Substitutions at the interface of a nanobody and a DinB-like protein

The target was a DinB-like domain-containing protein from Chloroflexota, or possibly one domain of it: MNAAEMLDNVHLRTIRALDDLPELQWDIPGACGNWTVKEIVAHLTSYELALAEGLKTFLGQPSTRTYISRLLEDGAKFNEEEVEKRRYNTAQRVMDDYNDAQIQTVSLLEQIPAEKLQQKGTADRSPNDFITSFYDHAVEHCEQIEKFRNRS

The starting binder was a nanobody of 125 residues: QVQLQESGGGLVQAGGSLRLSCAASGRDSSIIATGWFRKAPGKEREFVAAIIIAVGSTYYADSVKGRFAFSRDNAKNTVYLQMNSLKPEDTAVYYCVAVDWDSSIGSPGDFENYWGQGTQVTVSS

The predicted pose of the binder on its target:
């Protein structure tokens, strides 16, 4: 499965897991540690934007974001800050931000030739390996949302 | 788990050059990015430079652009920061850092940050 297919699959799976979830359910703690579903989606949004920053740098495009440097310095602080900025938003606004972020990453990926995604470079790793790390992370959180949704 | 060890710091006159090294040991196959931060007395810790491992893309703080160059030696699992045209304002303890994606933790914030011990860089006027 190539990088674009992986991201499409986890994006669709996440959207499906959130489909018709009542607004009040988005705010119940415990979907991931103390996090709510809303906080998981905000967290996924911030990581999608970090992925976009990495892809822009690969394409030589400018970025005004500092996501990579913030993650390097203190990932726990990064997570809390990004979750906090969306904590009081509606579920629809958080979902819209998530959708906007994934549209951005898809658009950036379409600009990278498929053969370049597989081309190994630094540390014998390829851009596909970089994207796979974000995919695996997203799958884990998607599974937490699904488990929450299916709880009795 | 990953251990990071910096080297290459020291005393240099303004306008001079130093090359910092950061050697990684342990399990590093999940490292997404590595980079450098610096801490000067009386100032907040600040970002210096970073490299996204899989793609080789580099970032630099505005204060060091054009003077510092980041590189990596895949065979030695070592990253380097070449520091040219050094200024007294570059005086600081320089820390190598890394972040990985450890999905096995099973809690919010499923990653780890690794920090080296730091290496002193002193630039005299």
């Amino acid at each position: 499965m190539n990088a674009a297919e992986m991201l499409d699959n986890v994006h669709l799976r996440t959207i499906r897991a959130l489909d018709d979830l009542p607004e009040l359910q988005w705010d119940i703690p415990g979907a991931c540690g103390n996090w709510t579903v809303k906080e998981i989606v905000a967290h996924l949004t911030s990581y999608e934007l970090a992925l976009a920053e990495g892809l822009k740098t690969f394409l030589g495009q400018p970025s005004t974001r500092t996501y990579i440097s913030r993650l390097l310095e203190d990932g726990a602080k990064f997570n809390e800050e990004e979750v906090e900025k969306r904590r009081y938003n509606t579920a629809q606004r958080v979902m819209d931000d998530y959708n906007d972020a994934q549209i951005q990453t898809v658009s950036l990926l379409e600009q990278i030739p498929a053969e370049k995604l597989q081309q190994k470079g630094t540390a014998d790793r390829s851009p596909n390996d970089f994207i796979t790390s974000f995919y695996d992370h997203a799958v884990e959180h998607c599974e937490q949302i699904e488990k929450f949704r299916n709880r009795s | 788990q990953v251990q990071l060890q910096e080297s290459g710091g020291g005393l240099v006159q303004a306008g001079g050059s130093l090359r910092l090294s950061c050697a990684a040991s342990g399990r590093d196959s999940s490292i997404i990015a590595t980079g450098w931060f610096r801490k000067a007395p009386g100032k907040e810790r600040e970002f210096v430079a970073a490299i996204i491992i899989a793609v080789g893309s580099t970032y630099y703080a505005d204060s060091v652009k054009g003077r510092f160059a980041f590189s990596r030696d895949n065979a030695k699992n070592t990253v380097y920061l070449q520091m040219n045209s050094l200024k007294p304002e570059d005086t600081a303890v320089y820390y190598c850092v890394a972040v990985d994606w450890d999905s096995s933790i099973g809690s919010p914030g499923d990653f780890e940050n690794y920090w080296g011990q730091g290496t002193q860089v002193t630039v005299s006027s």

The site was mostly helical. Binder CDR2 lay against a largely hydrophobic patch of target F58, I68, P127 and F130, while CDR1 met the loop bearing target R125. CDR3 and the adjoining framework gathered around target L71 to G75, with binder R45 forming a salt bridge to target E73, and CDR3 also reached target Y47, F134 and H137. Numbering is sequential along each chain and follows no antibody scheme.

All structures and effects on binding described here came from computation, not experiment. Each trial was made from, and compared with, the best design so far, called the parent.

The first trial was N113V, in CDR3, after which the modelled interface was plausibly far less stable. The asparagine had hydrogen bonded to the backbone of target L71, L72 and G75 and rested against target D74. An amide can satisfy exposed backbone groups, whereas a valine side chain has no polar atoms to offer them. That may account for the loss, although the variant could not be placed reliably on the target, so its contacts were unknown. N113 was retained.

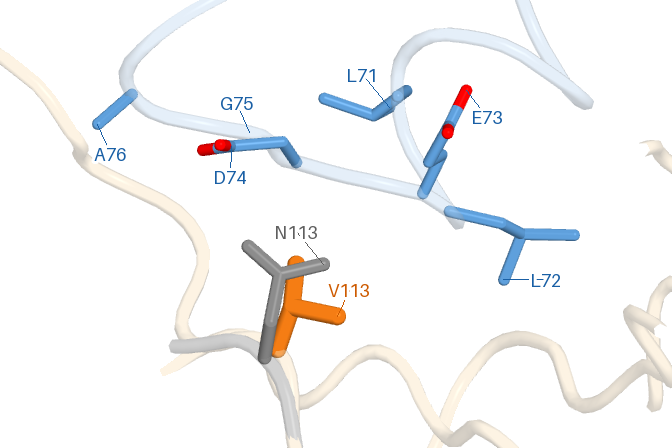
N113V beside target L71 to A76, with the old side chain in gray, the new one in orange and target residues in blue. The close-ups each come from a single predicted structure, whose polar contacts are dashed; only those that persist from model to model count as bonds in the text.

The model suggested that the next substitution, G56A in CDR2, left affinity about where it was. Glycine and alanine both only grazed target T122. The added methyl group apparently found room but little to bury itself against, and the parent stayed unchanged.

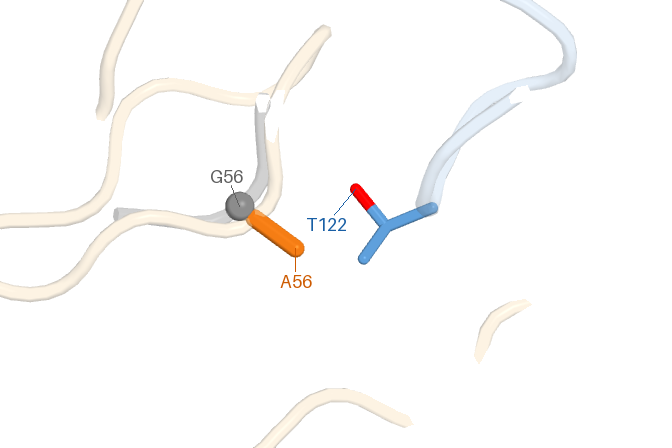
G56A, shown with target T122.

In the third trial, S29D in CDR1 was predicted to make binding much the same. A backbone hydrogen bond to target R125 gave way to a marginal contact, and the carboxylate formed no salt bridge with that arginine. Elsewhere, binder G106 gained a backbone hydrogen bond to target Q144, while binder D110 lost its bond to target H137. A nearby opposite charge was evidently not enough to help, and serine remained.

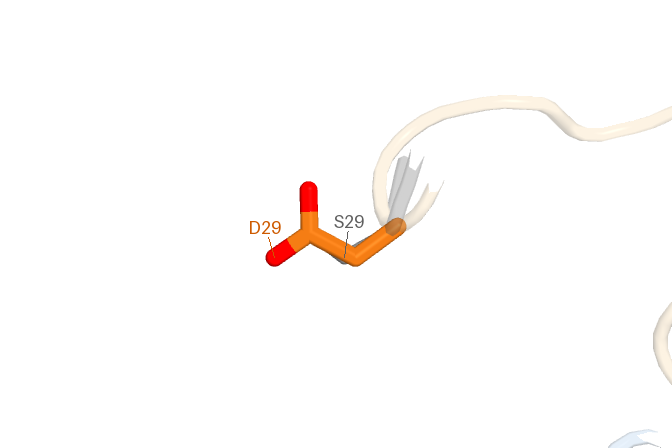
S29D, with no target residue close enough to be drawn.

The fourth trial was I32N, also in CDR1, and the direction of predicted binding was upward. Isoleucine had lain against target F130, whereas asparagine only brushed target S133. Binder W101 now reached target F130 instead. Binder D110 also lost its close approach to the like-charged target E140, along with its hydrogen bonds to target H137 and H141. Since asparagine itself did so little, the benefit may have come from these adjustments in CDR3. I32N was carried forward.

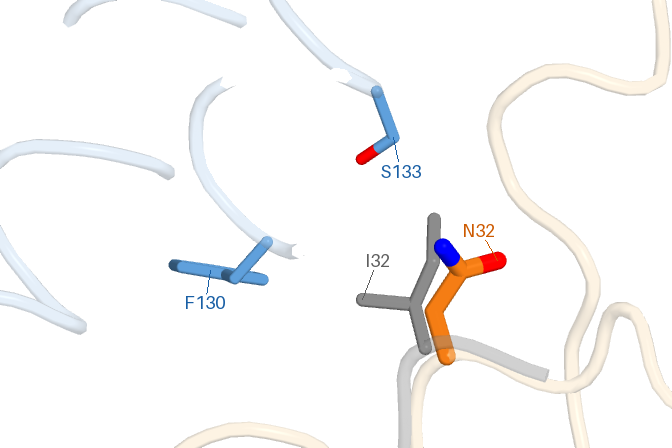
I32N, shown with target F130 and S133.

After V99R, in CDR3, the computed interface was plausibly much less stable. Valine had made a compact hydrophobic contact with target L72. Arginine lay against both target L71 and L72, but its charge found no partner. Binder N113 came away from target D74, binder F111 left target L71, and binder I31 lost its backbone hydrogen bond to target R125, although binder D102 gained a salt bridge there. In this parent, the long charged side chain probably disturbed a region its neighbours already occupied. The substitution was dropped.

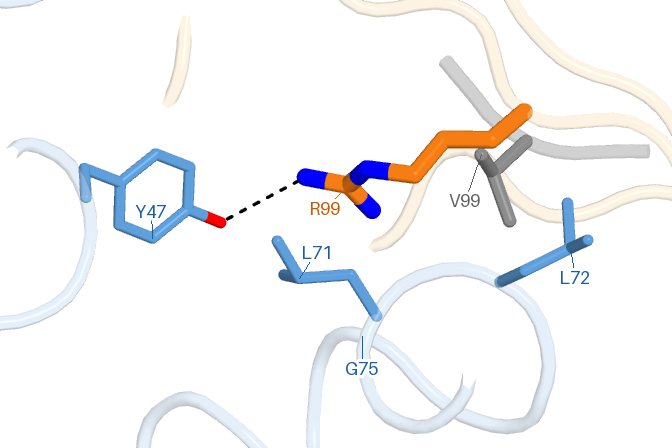
V99R among target Y47, L71, L72 and G75.

For I53L, in CDR2, the model suggested essentially unchanged affinity. Both isomers made only glancing contact with target A123, so moving the branch point altered little buried surface. The adjacent binder A54 gained contact with target R125 without evident benefit, and isoleucine stayed.

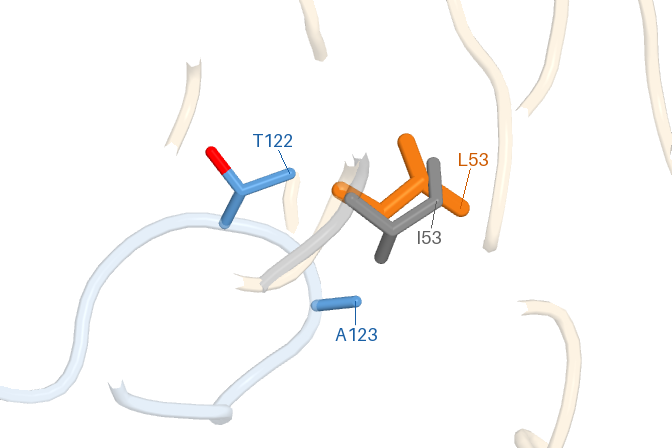
I53L beside target T122 and A123.

The seventh trial was Y59E, in CDR2, which on this prediction would make binding no different to speak of. Tyrosine had covered target E53, T57 and I68, hydrogen bonding to T57 and to the backbone of E53. Glutamate kept a bond to target T57 and lay against target R65, but came close to the negative charge of target E53. The retained and new contacts may have offset that repulsion and the loss of the ring. The parent kept its tyrosine.

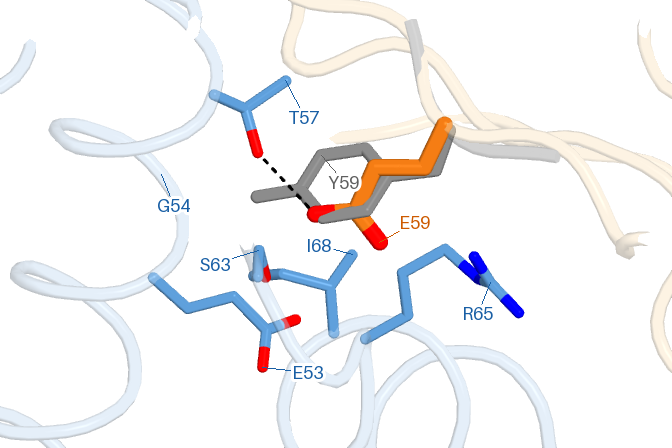
Y59E, shown with target E53, G54, T57, S63, R65 and I68.

With P108H, in CDR3, predicted binding moved downward. Proline had rested on target W35, while histidine only skimmed target C32 and W35. The backbone bond from binder I31 to target R125 disappeared, as did the contact of binder F111 with target A76. Proline both restrains a loop and sits well against aromatic rings, and either property may have been missed. P108 was retained.

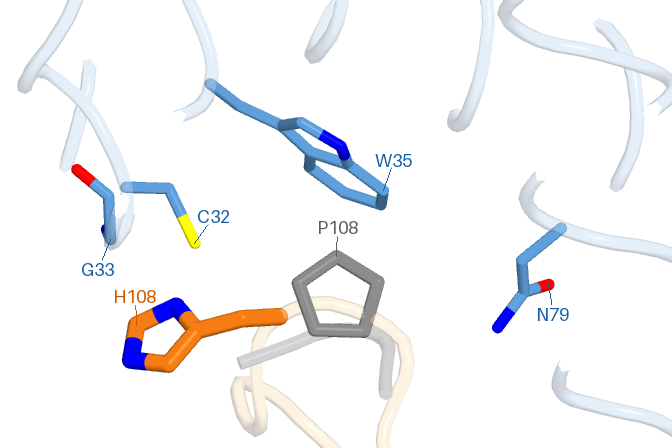
P108H near target C32, G33, W35 and N79.

The modelled interface after F111L, in CDR3, was plausibly about as stable as before. Phenylalanine had touched target L71, G75 and A76, and the smaller leucine reached only G75. Binder V99 picked up target L71, and binder W115 gained a hydrogen bond to the backbone of target E73, while binder Y59 lost its bond to target T57. Neighbours thus seemed able to compensate for the ring, but the substitution was not adopted.

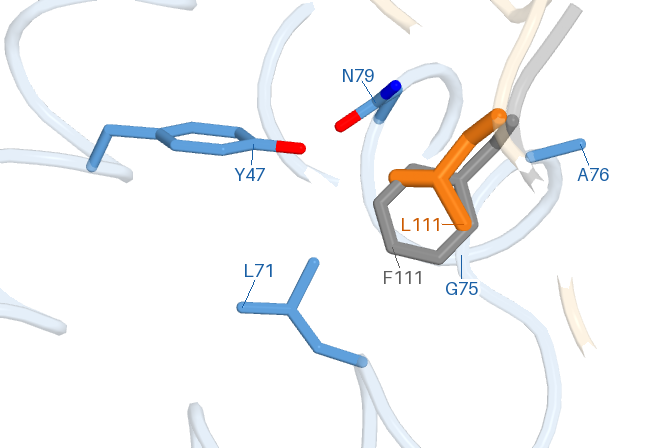
F111L among target Y47, L71, G75, A76 and N79.

The tenth trial combined Y59K in CDR2 with F111Y and N113H in CDR3, and the model suggested far lower affinity. Lysine exchanged the broad contact of the old tyrosine for a salt bridge to target E53 and a hydrogen bond to the backbone of target R65. Binder Y111 lay against target Y47 in place of L71, G75 and A76. Histidine preserved the backbone bonds made by asparagine but not its contact with target D74. Elsewhere, binder I31 lost its bond to target R125, and binder A54 shifted from target F130 to R125. The new polar contacts apparently did not repay the disrupted packing, though no single substitution could be blamed. None was kept.

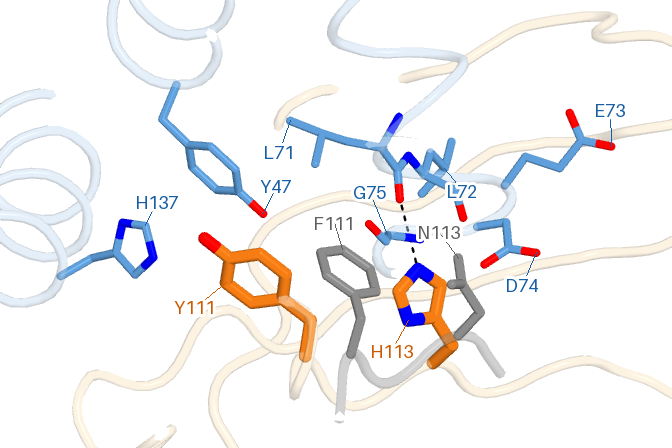
N113H and F111Y, shown with target Y47, L71 to G75 and H137.

Together, A33S in CDR1 and I52T and A54R in CDR2 were predicted to make binding much weaker. Serine, like alanine, scarcely met target L72. Isoleucine had spanned target I68 and F130, whereas the smaller, polar threonine made no lasting contact. Arginine kept the contact of alanine with target F130 and hydrogen bonded to target S133 and the backbone of D129, but it lay against the positively charged target R125. The bond from binder I31 to that residue was lost again. Poorer hydrophobic packing and charge repulsion were both possible causes, and the parent stood.

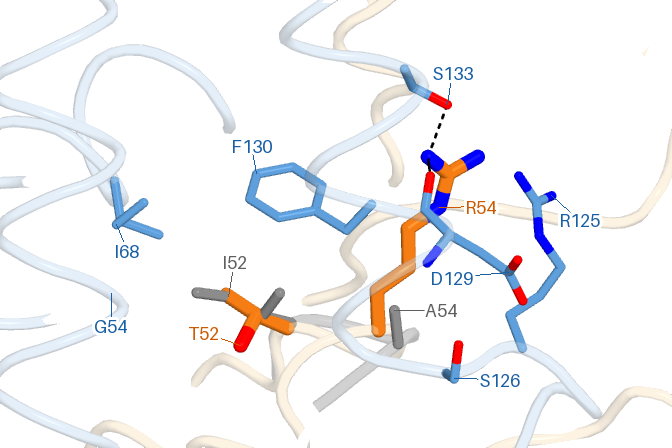
A54R and I52T, with target residues including I68, R125, D129, F130 and S133.

The twelfth trial was V55L, in CDR2, and predicted binding moved upward. Valine had sat against target F58, P127 and F130. Leucine kept these contacts and extended to target G54, although binder S57 lost its hydrogen bond to the backbone of target F58. A glycine leaves a hollow on the face of a helix, and the longer nonpolar side chain probably filled it more completely. V55L joined I32N in the parent.

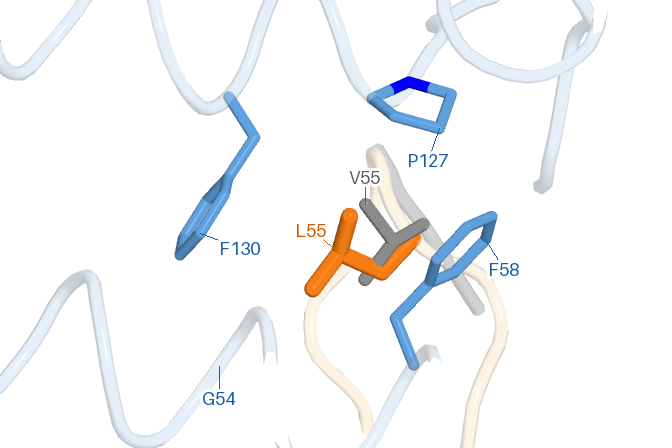
V55L among target G54, F58, P127 and F130.

After N32F in CDR1, I53W in CDR2 and S104G in CDR3, the computed interface was plausibly more stable. Where asparagine had hardly reached target S133, phenylalanine nestled against target I68, F130 and F134, a nonpolar group well suited to an aromatic ring. Isoleucine 53 had touched target R125 in this parent, and tryptophan lay on target A123 instead. Neither serine nor glycine at binder position 104 made steady contact. Binder W101 left target L71, gaining target Y47 and a hydrogen bond to target S133, while binder S29 lost its backbone bond to target R125.

The aromatic cluster was an attractive explanation, but the substitutions were not tested separately. Because asparagine had earlier outperformed isoleucine at position 32, hydrophobicity alone could not describe that position, and shape may also have mattered. All three substitutions were carried forward.

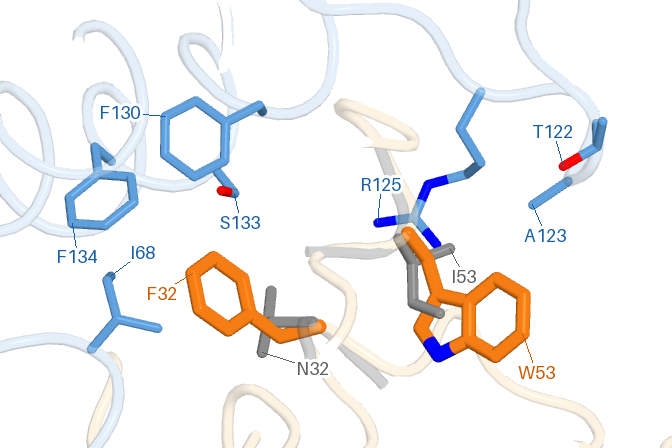
I53W and N32F, shown with target I68, T122, A123, R125, F130, S133 and F134.

The fourteenth trial brought together V99R, G109N and N113D in CDR3, and the model suggested that affinity stayed about level. Aspartate made none of the contacts of binder N113. Arginine, replacing the valine that had leaned on target L72, now hydrogen bonded to the backbone of target L71 and L72. Binder position 109 remained peripheral, grazing target A76 and N79 instead of H137. The salt bridge from binder R45 to target E73 was lost, while binder F47 gained contact with target L72 and E73.

V99R alone had been very costly, so arginine may have been tolerated here because it could take over backbone groups that asparagine had vacated. G109N and the different parent left that inference uncertain. The set was not adopted.

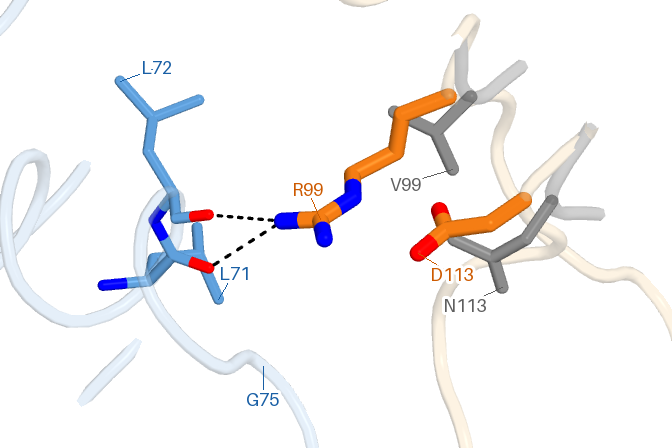
N113D and V99R beside target L71, L72 and G75, with the old binder laid onto the new pose.

In the fifteenth trial, L55S and Y59L in CDR2, with G109L in CDR3, were predicted to make binding far weaker. Serine kept contact with target F58 but gave up target G54, P127 and F130. Binder L59 only skimmed the surface tyrosine had covered and could not hydrogen bond to target T57. Binder L109 reached target W35 and H43, where glycine had merely brushed target H137. Elsewhere, binder I52 left target F130, and the bonds from binder I31 to target R125 and from binder W101 to target S133 were lost. Uncovering the hydrophobic patch probably outweighed the new CDR3 contacts, although the individual effects were not separated. The parent was retained.

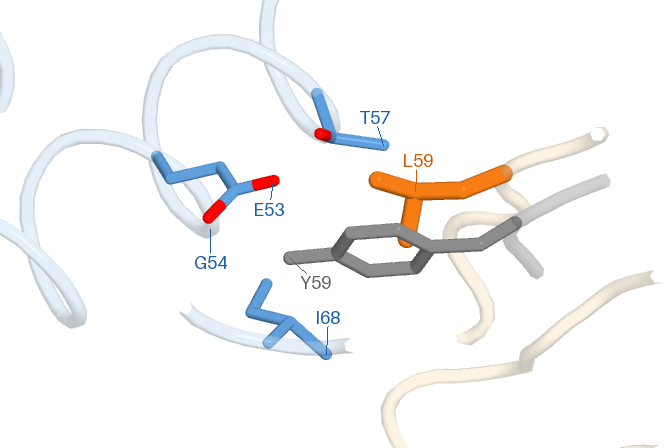
Y59L, shown with target E53, G54, T57 and I68.

The best design overall came from the thirteenth trial and differed from the start by I32F, I53W, V55L and S104G. Its interface was modelled with confidence, and its predicted binding was far better than that of the starting nanobody.

Its sequence was: QVQLQESGGGLVQAGGSLRLSCAASGRDSSIFATGWFRKAPGKEREFVAAIIWALGSTYYADSVKGRFAFSRDNAKNTVYLQMNSLKPEDTAVYYCVAVDWDSGIGSPGDFENYWGQGTQVTVSS

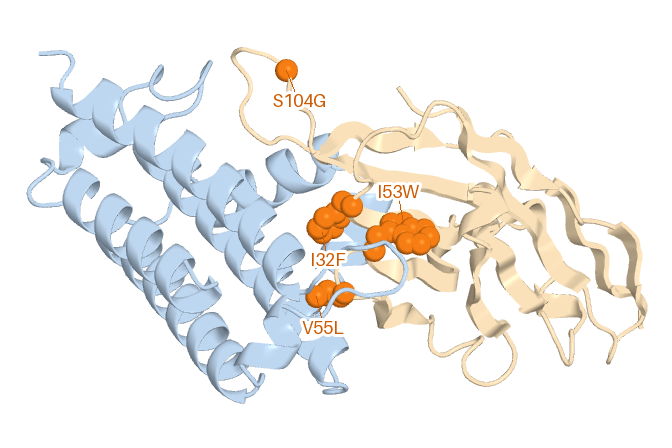
The whole final complex, with the target in pale blue, the binder in pale orange and side chains that differ from the start as orange spheres.

Taken together, the predictions favored close nonpolar coverage of target F130 and its surroundings. Binder I52 spanned target I68 and F130, leucine served better than valine at position 55, and F32 reached target F134 in a design that also carried W53 and G104. In CDR3, they favored a hydrogen bond donor for the backbone of target L71 and L72, supplied by N113 alongside a compact V99, and proline over histidine at 108. Binder W101 against target Y47, F134 and H137, and the framework residues around target L72 and E73, completed the interface, although these were never substituted. Binder positions 29, 56, 59 and 111 each tolerated a single substitution without gain.

The predictions disfavored valine at 113 and arginine at 99 while N113 remained. They also disfavored combinations that put small polar residues at 52 or 55, or a positive charge beside target R125. The backbone hydrogen bond from binder I31 to target R125 was missing from every poorer variant that could be placed, which made it a useful sign of a well-seated binder, though not a proven cause. On this surface, new salt bridges and hydrogen bonds were not expected to rescue a design that had disturbed the existing fit.